# Shaping a minibinder's interface with UPF0102 protein HKN56_07855

The target is UPF0102 protein HKN56_07855 from a Gammaproteobacteria bacterium.

Target sequence: MGTHRGRHDPHITGCTAGPDARRRDRVVTAVVPESGRPADRPGSPPEHLISGSRAEGLVRRKLIAHGLVHVHSNFRCRAGELDLVMRDDDCIVIVEVRYRRTVSHGGALGSVSRRKQQRIIQATRYLLRRYPALAGYALRFDVVAVSGPLHSATIDWRRRAFDCSPV

Starting minibinder sequence: MSAAERFAEKFQEEWEAQRKALERRVSNSGDEKKRERGLKRFYKKFDEEYKKFRRRYRRIAREEEQ

Backbone model:
């Protein structure tokens, strides 16, 4: 029974160090307007966290352009964080955004491990508890993989990438 | 940017502004039940407006494909 998942591996949890990239509802577009007096901003977030936040903004704008409506960004709870919460028809769509600046061959970037899927599903339960008005919708879990430089990124949108249905 | 895309972004901006204004008002009360009722009413109204938006968005997008 010694099934340890990812235990011996990743002290590569630096992604948690970037809460600043998600502070408030700073979707990329909302932050851009007049906030940037760069000379006065000490403590800028690390570059990889800034790129992750910009990738989320890119995805949000792309999905809105396809007619989805953005409901929440960066919902955080004990189980984890939901990147984007959107609406598409009668579904609330939980969107996991994956980004790498360097394009690698193969579709591994768009895959989400079962452990991560479980965290997303659990965080969604917290979301619905916090916002009961959303509980009446069907749920859909999408993954959007973004690769390459953000100004010319390749976007791979996988609808219904996984399911939380018990039966 | 296509006409369907401009229409979608405009809807999002208008709705986001309304949602944020509501959230500020209900947060100020500190009453969680009042917050829940206000959000429930808001999302009910949102559902009706969203359905209208979605029909128009699809029509505009379809016309652009021709």
């Amino acid at each position: 029974m010694g099934t340890h998942r990812g235990r011996h591996d990743p002290h590569i949890t630096g992604c948690t160090a970037g809460p600043d990239a998600r502070r408030r509802d700073r979707v990329v577009t909302a932050v851009v307007p007049e906030s940037g007096r760069p000379a006065d901003r000490p403590g800028s977030p690390p570059e990889h966290l800034i790129s992750g936040s910009r990738a989320e903004g890119l995805v949000r704008r792309k999905l809105i352009a396809h007619g989805l409506v953005h409901v929440h960004s960066n919902f955080r709870c004990r189980a984890g964080e939901l990147d984007l919460v959107m609406r598409d028809d009668d579904c609330i769509v939980i969107v996991e955004v994956r980004y790498r600046r360097t394009v690698s061959h193969g579709g591994a970037l768009g895959s989400v491990s079962r452990r991560k899927q479980q965290r997303i599903i659990q965080a969604t339960r917290y979301l619905l508890r916090r916002y009961p008005a959303l509980a009446g919708y069907a749920l859909r879990f999408d993954v959007v993989a973004v690769s390459g430089p953000l100004h010319s990124a390749t976007i791979d949108w996988r609808r219904r990438a996984f399911d939380c249905s018990p039966v | 940017m296509s006409a369907a895309e401009r229409f979608a972004e405009k809807f999002q901006e208008e709705w986001e502004a309304q949602r944020k204004a509501l959230e500020r008002r209900v947060s100020n009360s500190g009453d969680e039940k009042k917050r829940e009722r206000g959000l429930k009413r808001f999302y009910k109204k949102f559902d009706e407006e969203y359905k209208k938006f979605r029909r128009r968005y699809r029509r505009i997008a379809r016309e652009e494909e021709q």

All structures here are computed, and each outcome reflects how a structure prediction model scores the interface, not a measurement.

## The two binder helices around target Val69

The first variant, F11I/E16A/E23P, alters the binder's first helix, where Phe11 rests against target Val69, while Glu16 and Glu23 only graze target His70 and His72, respectively. It ranks far worse than the start, which remains the working design. The model cannot place the variant reliably, so there are no new contacts to interpret. Proline tends to break helices and isoleucine has less reach than phenylalanine, so either could contribute.

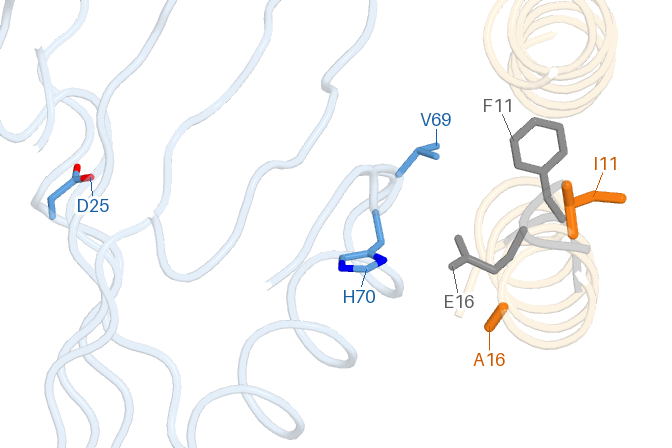
E16A and F11I near target Val69 and His70, with old side chains in gray, new ones in orange and target residues in blue. Each close-up shows one of several predicted models, with close polar atoms joined by dashes; the description keeps to bonds found in a majority of the models.

F11Y/Y57R changes an aromatic residue on each binder helix. Phe11 meets target Val69, and Tyr57, on the second helix, lies over target His66 and Gly67 while hydrogen bonding to the backbone of target Ala65. The modelled interface deteriorates sharply, and the binder's position becomes uncertain. An added hydroxyl may be unwelcome beside a valine, or a flexible, charged arginine may be a poor substitute for a flat ring.

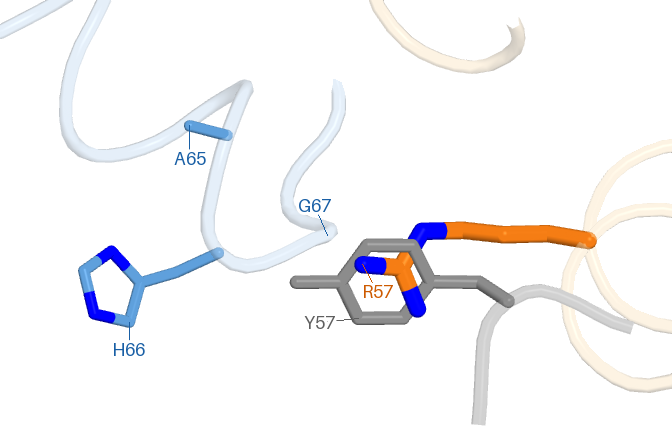
Y57R beside target Ala65, His66 and Gly67.

In W15F/Y43W/F46H, the binder exchanges three rings. Trp15 has no consistent partner, Tyr43 sits against target Val71, Ala133 and Leu134, and Phe46 touches target Val69 and Arg87. This variant ranks better and becomes the working design. Phe15 now reaches target Val69, while His46 makes no lasting contact. Trp43 keeps the tyrosine's partners, extends to target Arg87 and Tyr137, and hydrogen bonds to the latter. The larger indole plausibly covers this mostly hydrophobic patch more fully, though the gain belongs to the three mutations together.

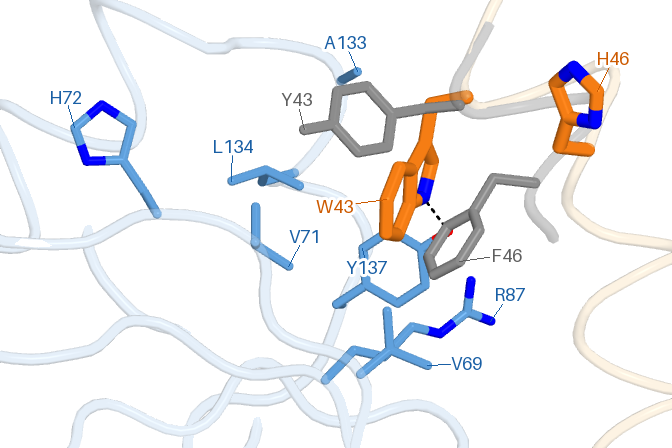
Y43W and F46H among target Val69, Val71, Arg87, Ala133, Leu134 and Tyr137.

## Target Ala65 to Gly67 and the charged residues nearby

E5F/Y57G replaces two binder residues that meet target Ala65: Glu5 leans on it, and Tyr57 hydrogen bonds to its backbone and that of target His66 while covering His66 and Gly67. By the score, the result is far inferior to the working design. No dependable arrangement of the complex emerges. Glycine removes the ring and favors helices poorly, which is a reasonable explanation, but an effect of Phe5 cannot be excluded.

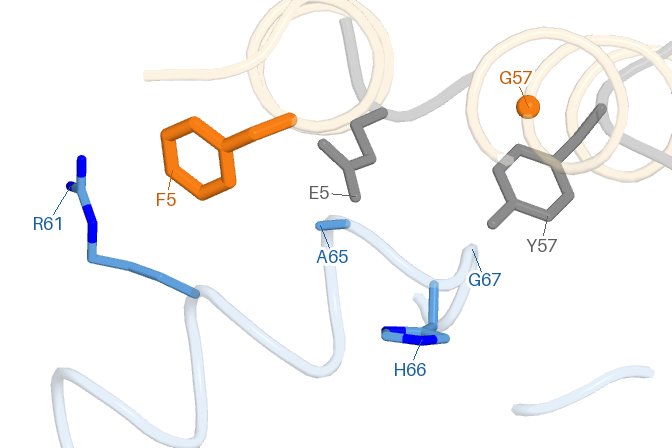
Y57G and E5F with target Arg61, Ala65, His66 and Gly67.

Next comes L39Y/R54K, on the binder's second helix. In the working design, Leu39 just brushes target Ala133, and Arg54 forms a salt bridge with target Asp88. The modelled interface improves, and both mutations are carried forward. Tyr39 settles against target Tyr131, while Lys54 retains the salt bridge and adds a hydrogen bond to the backbone of target Gly67. The tyrosine may span a gap that leucine leaves open, and the lysine may fit more neatly between an acidic side chain and a backbone carbonyl.

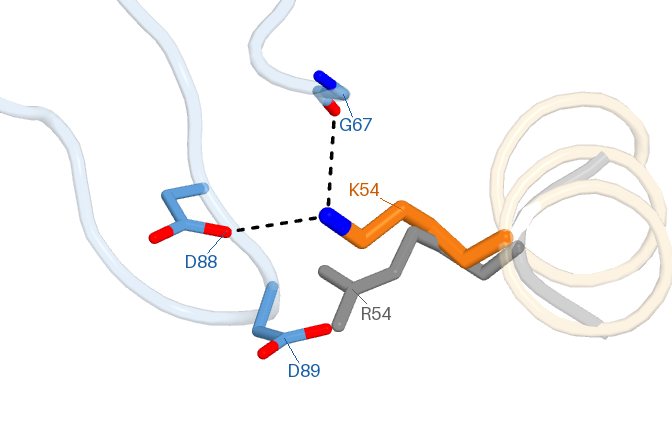
R54K near target Gly67, Asp88 and Asp89, with the previous binder superimposed on the new pose.

A8L/F15L/E16N/Y57V involves both binder helices. Ala8 sits against target Ile64, Phe15 meets target Val69, Glu16 skims target His70, and Tyr57 lies along target Ala65 to Gly67. The variant ranks much worse, and the model finds no convincing placement for it. Leucine could crowd the space that suits Ala8, and the aliphatic replacements at binder positions 15 and 57 offer less surface than the rings do.

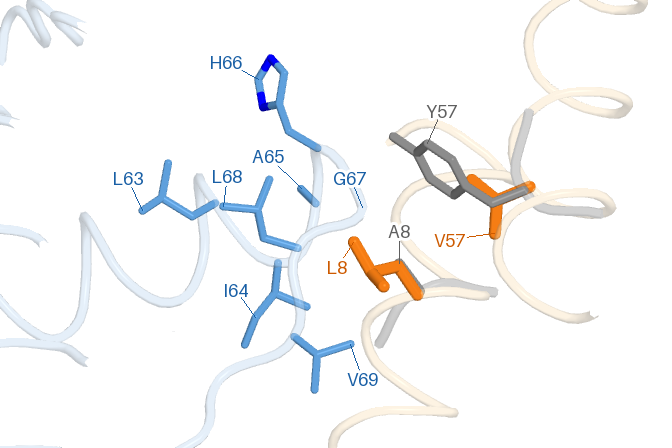
Y57V and A8L along target Leu63 to Val69, with the variant overlaid on the working design's pose.

H46F/D47E/Y50Q/Y57E runs along the binder's second helix. His46 lightly touches target Arg87, and Asp47 forms a salt bridge with it. Tyr50 contacts target Val69, Arg87 and Asp89 and hydrogen bonds to the Asp89 backbone, while Tyr57 covers target His66 and Gly67. A large deterioration of the modelled interface follows, leaving the pose too uncertain to read. Trading two tyrosines for flexible polar residues probably costs substantial packing, although no mutation is tested alone.

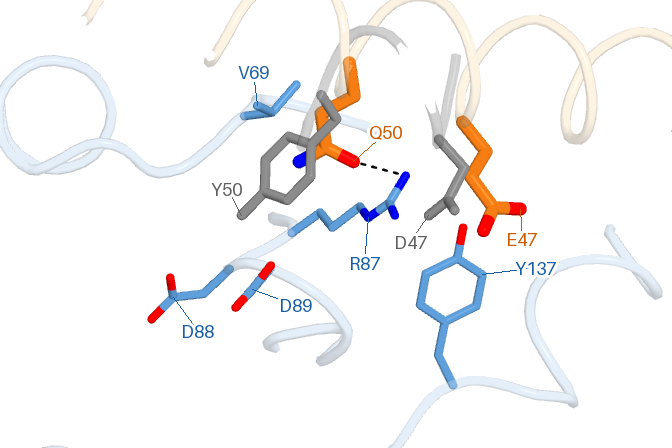
Y50Q and D47E around target Val69, Arg87, Asp88, Asp89 and Tyr137.

The variant E16D/R19K/E36D/Y57F changes four binder residues. Glu16 grazes target His70, Arg19 hydrogen bonds to the backbone of target Val71, Glu36 has no regular partner, and Tyr57 lies over target His66 and Gly67 with its bond to the Ala65 backbone. This combination is superior by the score and becomes the working design.

Asp16 forms a salt bridge with target Arg60, Lys19 preserves the backbone bond, and Asp36 touches target Pro132. The unchanged binder Arg35 also comes to rest against target Arg130. Phe57 still covers target His66 and Gly67 without the hydrogen bond, suggesting that the ring matters more here than the hydroxyl. The new charge pair may help, but its share of the gain is unknown.

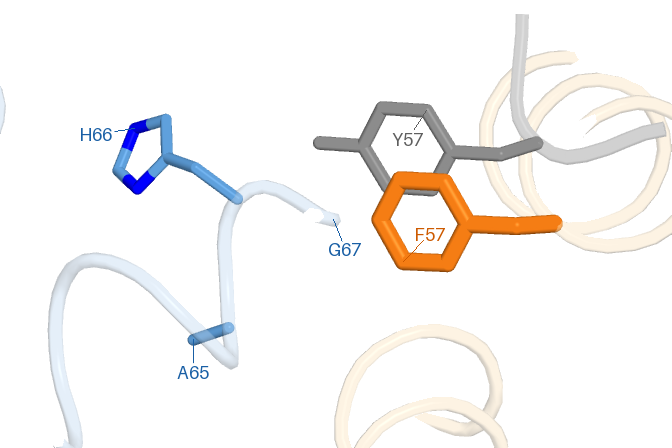
Y57F alongside target Ala65, His66 and Gly67.

## The target strand at His70 and its surroundings

Q12R/R58Q moves a positive charge from one binder helix to the other. Gln12 contacts target Ile64 and His70 and hydrogen bonds to the His70 backbone, while Arg58 pairs with target Asp89. The variant ranks far worse. Arg12 still touches His70 but lacks the backbone bond and sits near target Arg60, where repulsion is likely. Binder Asp16 loses its salt bridge to that arginine, and binder Phe15 leaves target Val69. On the second helix, Gln58 disengages, Lys54 picks up target Asp89, and Phe53 shifts from target Gly67 to Val69.

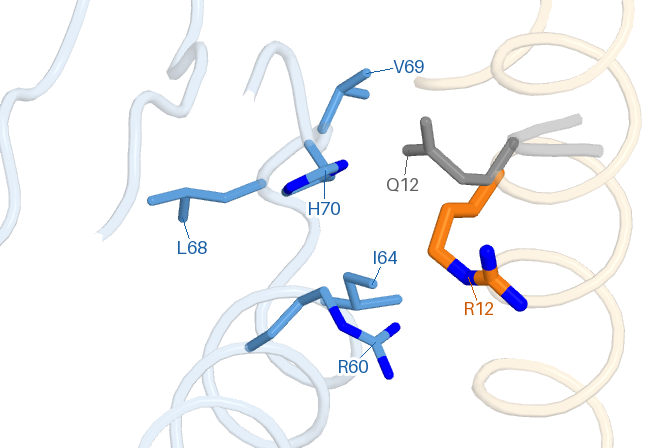
Q12R amid target Arg60, Ile64 and His70.

With E5Y/F11N/K19R, the affected binder residues are Glu5 against target Ala65, Phe11 against target Val69, and Lys19, bonded to the backbone of target Val71. The modelled interface deteriorates. Tyr5 maintains its contact, but Asn11 and Arg19 scarcely reach their partners. Arginine at binder position 19 makes the backbone bond in an earlier design, so the loss of hydrophobic cover from Phe11 seems the likelier cause.

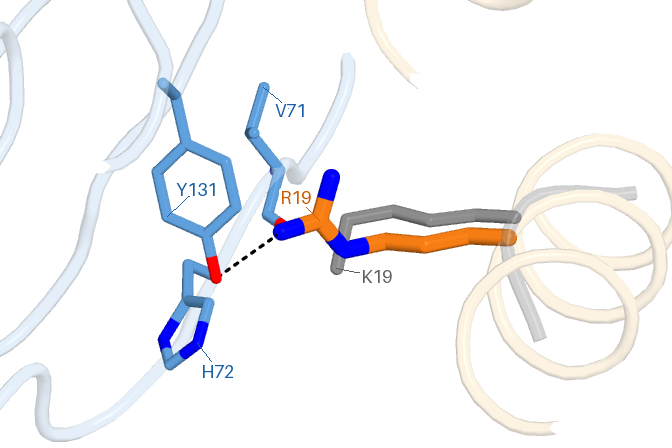
K19R near target Val71, His72 and Tyr131.

A17R/R55A changes binder Ala17 and Arg55, neither of which has a consistent target contact. The ranking is essentially unchanged, and the working design is kept. The new side chains also stay clear of the target, which probably explains why these positions tolerate changes in both size and charge.

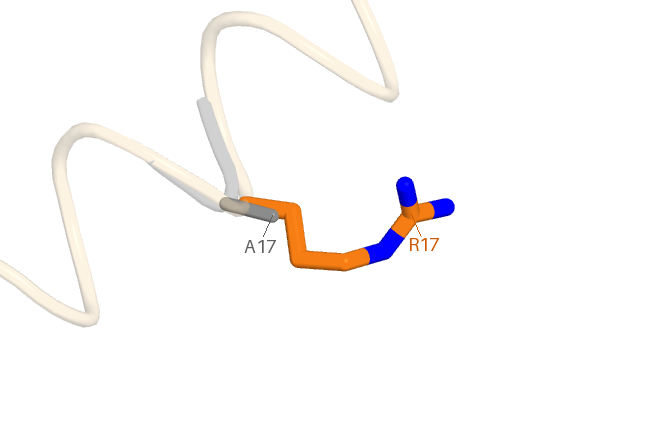
A17R on the binder, with no target residue near enough to draw.

Q12N/R35Q shortens binder Gln12, which meets target Ile64 and His70, and neutralizes binder Arg35, which lies against the similarly charged target Arg130. The pair is inferior by the score. Asn12 touches target Ile64 and Val69 and hydrogen bonds to the backbones of target Leu68 and His70, so its own contacts do not readily explain the decline. Gln35 has no stable partner.

Elsewhere, binder Phe53 gains target Val69, but binder Asp16, Asp36 and Tyr39 lose target Arg60, Pro132 and Tyr131, respectively. These losses suggest a shift in seating that outweighs any relief from separating like charges.

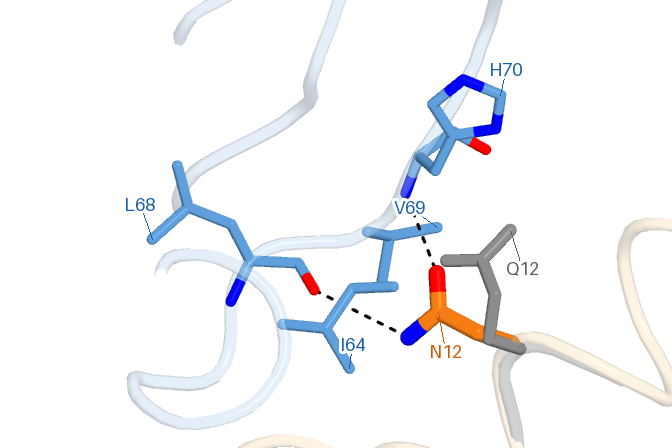
Q12N with target Ile64, Leu68, Val69 and His70, the previous binder being overlaid on the new pose.

In D36N/R58T, binder Asp36 starts against target Pro132, and binder Arg58 in a salt bridge with target Asp89. The variant ranks about level with the working design and is not adopted. Asn36 keeps the proline contact, which apparently needs no negative charge. Thr58 loses touch with the target, while binder Lys54 trades its bond to target Gly67 for a salt bridge with Asp89, perhaps compensating. Since Arg58 appears replaceable, Q12R becomes the stronger suspect in Q12R/R58Q.

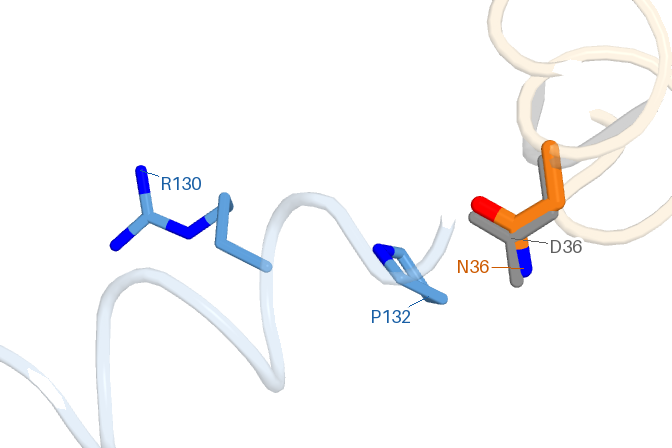
D36N beside target Arg130 and Pro132.

E5N/Q12M/Y39V alters binder Glu5 at target Ala65, binder Gln12 at target Ile64 and His70, and binder Tyr39 at target Tyr131. Here the modelled interface deteriorates greatly. Asn5 holds its contact. Met12 fits against target Ile64, Val69 and His70, but its side chain cannot reproduce the amide's hydrogen bond to the strand. Val39 falls short of the target, and binder Asp36 loses target Pro132, although binder Phe53 gains target Val69. Added hydrophobic contact seems unable to offset the lost bond and aromatic packing.

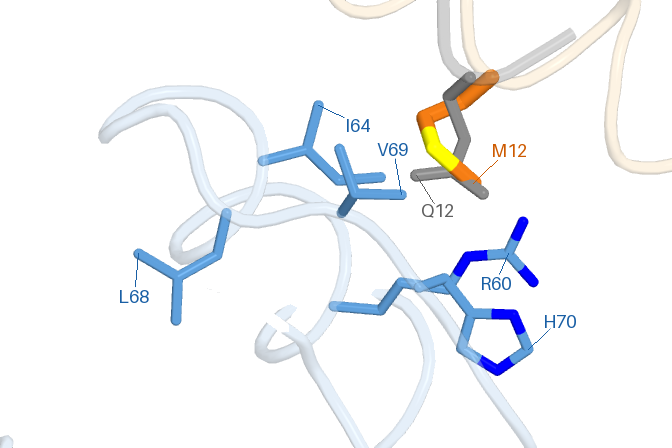
Q12M among target Arg60, Ile64, Val69 and His70.

## From the target's Gly67 loop across the hydrophobic face

F53Y/R58Y puts tyrosines in place of binder Phe53, which lies on target Gly67, and binder Arg58, the partner of target Asp89. By the score it is neither clearly superior nor inferior, so the working design stands. Tyr53 keeps its contact and adds a hydrogen bond to the Gly67 backbone, while Tyr58 only skims target Asp88 and Asp89. Binder Asp47 gains a hydrogen bond to target Tyr137. The new bonds may balance the lost salt bridge, or all of these may count for little.

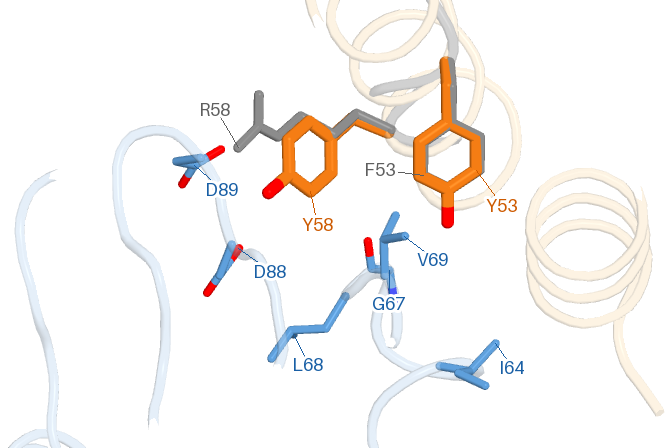
F53Y and R58Y near target Gly67, Val69, Asp88 and Asp89.

E5L/W43R/Y50K replaces binder Glu5, next to target Ala65, along with two binder aromatics. Trp43 covers target Val71, Ala133, Leu134 and Tyr137, and Tyr50 spans target Val69, Arg87 and Asp89. The variant ranks far worse, with no trustworthy pose. Charged chains are probably poor replacements for rings over these nonpolar residues, and they may also be repelled by target Arg87.

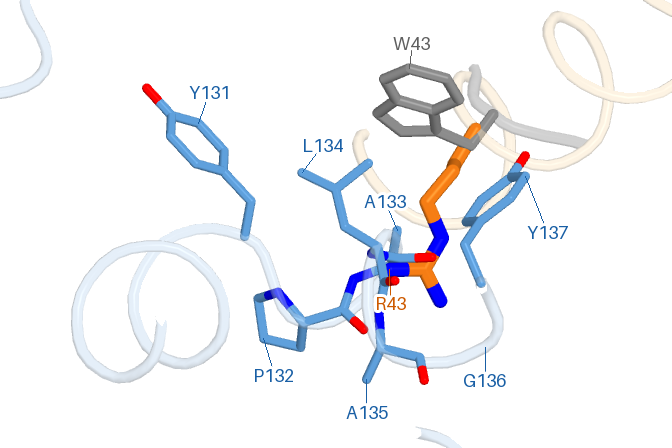
W43R by target Tyr131 to Tyr137, with the variant superimposed on the working design's pose.

Another variant combines E5Y/E9Q/K54Y/F57L. On the binder, Glu5 touches target Ala65, Glu9 brushes target Ile64, Lys54 links target Gly67 and Asp88, and Phe57 covers target His66 and Gly67. It proves much inferior by the score. Tyr5 and Gln9 behave like their predecessors, but Tyr54 makes only glancing contacts, Leu57 keeps Gly67 alone, and binder Arg58 loses its salt bridge to target Asp89. This pattern points to the second helix, where both charge pairing and ring coverage diminish.

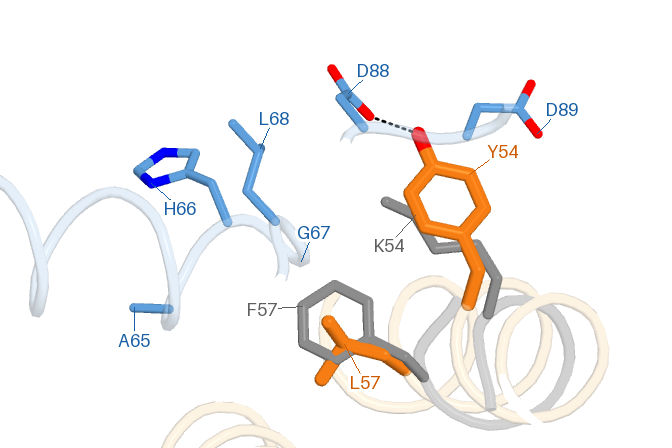
K54Y and F57L with target His66, Gly67, Asp88 and Asp89.

F15I/D16E changes neighbors on the binder's first helix: Phe15, against target Val69, and Asp16, paired with target Arg60. The modelled interface deteriorates severely. Glu16 keeps the salt bridge and adds a hydrogen bond to target His70, but Ile15 has no steady contact, and binder Asp36 parts from target Pro132. The shorter, branched isoleucine is the more plausible cause, since it leaves Val69 less covered, though the two mutations are not separated.

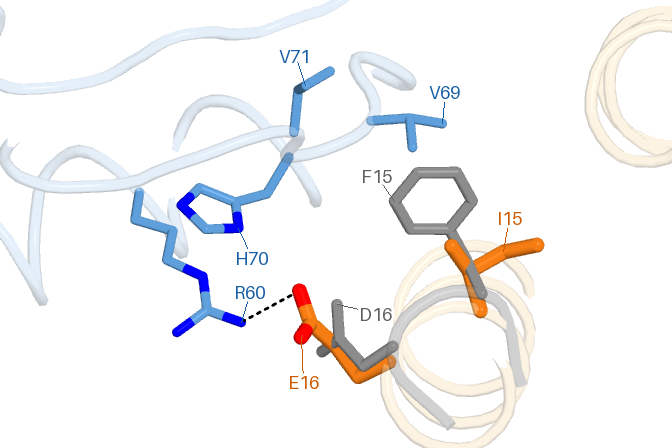
D16E and F15I facing target Arg60, Val69, His70 and Val71.

## The interface as a whole

The best design overall carries W15F/Y43W/F46H, L39Y/R54K and E16D/R19K/E36D/Y57F. It ranks far better than the start, and its interface is predicted with confidence.

Final sequence: MSAAERFAEKFQEEFDAQKKALERRVSNSGDEKKRDRGYKRFWKKHDEEYKKFKRRFRRIAREEEQ

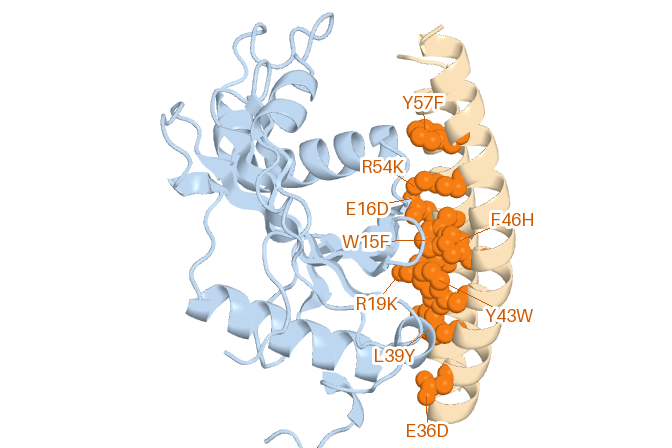
The whole final complex, with the target in pale blue, the binder in pale orange and side chains that differ from the start as orange spheres.

The predictions favor a binder that lays aromatic rings across this target, although each preference is inferred from mutations made in groups. Binder Phe11, Phe15 and Tyr50 surround target Val69, and binder Trp43 covers the patch of target Val71, Ala133, Leu134 and Tyr137. At the flanks, binder Tyr39 meets target Tyr131, and binder Phe57 lies over target His66 and Gly67 with no apparent need for a hydroxyl.

Around those rings, the favored polar residues match the target's backbone and charges. Binder Gln12 and Lys19 hydrogen bond to the target strand at His70 and Val71, while binder Asp16, Asp47 and Lys54 pair with target Arg60, Arg87 and Asp88, respectively. Binder positions 17, 55 and 58 look more permissive, as do asparagine at 36 and tyrosine at 53.

The predictions argue against replacing the contacting rings with small, aliphatic or charged side chains, placing a positive charge at binder position 12 beside target Arg60, or putting proline or glycine into the helices. They also give little reason to pursue an extra hydrogen bond at the cost of aromatic packing.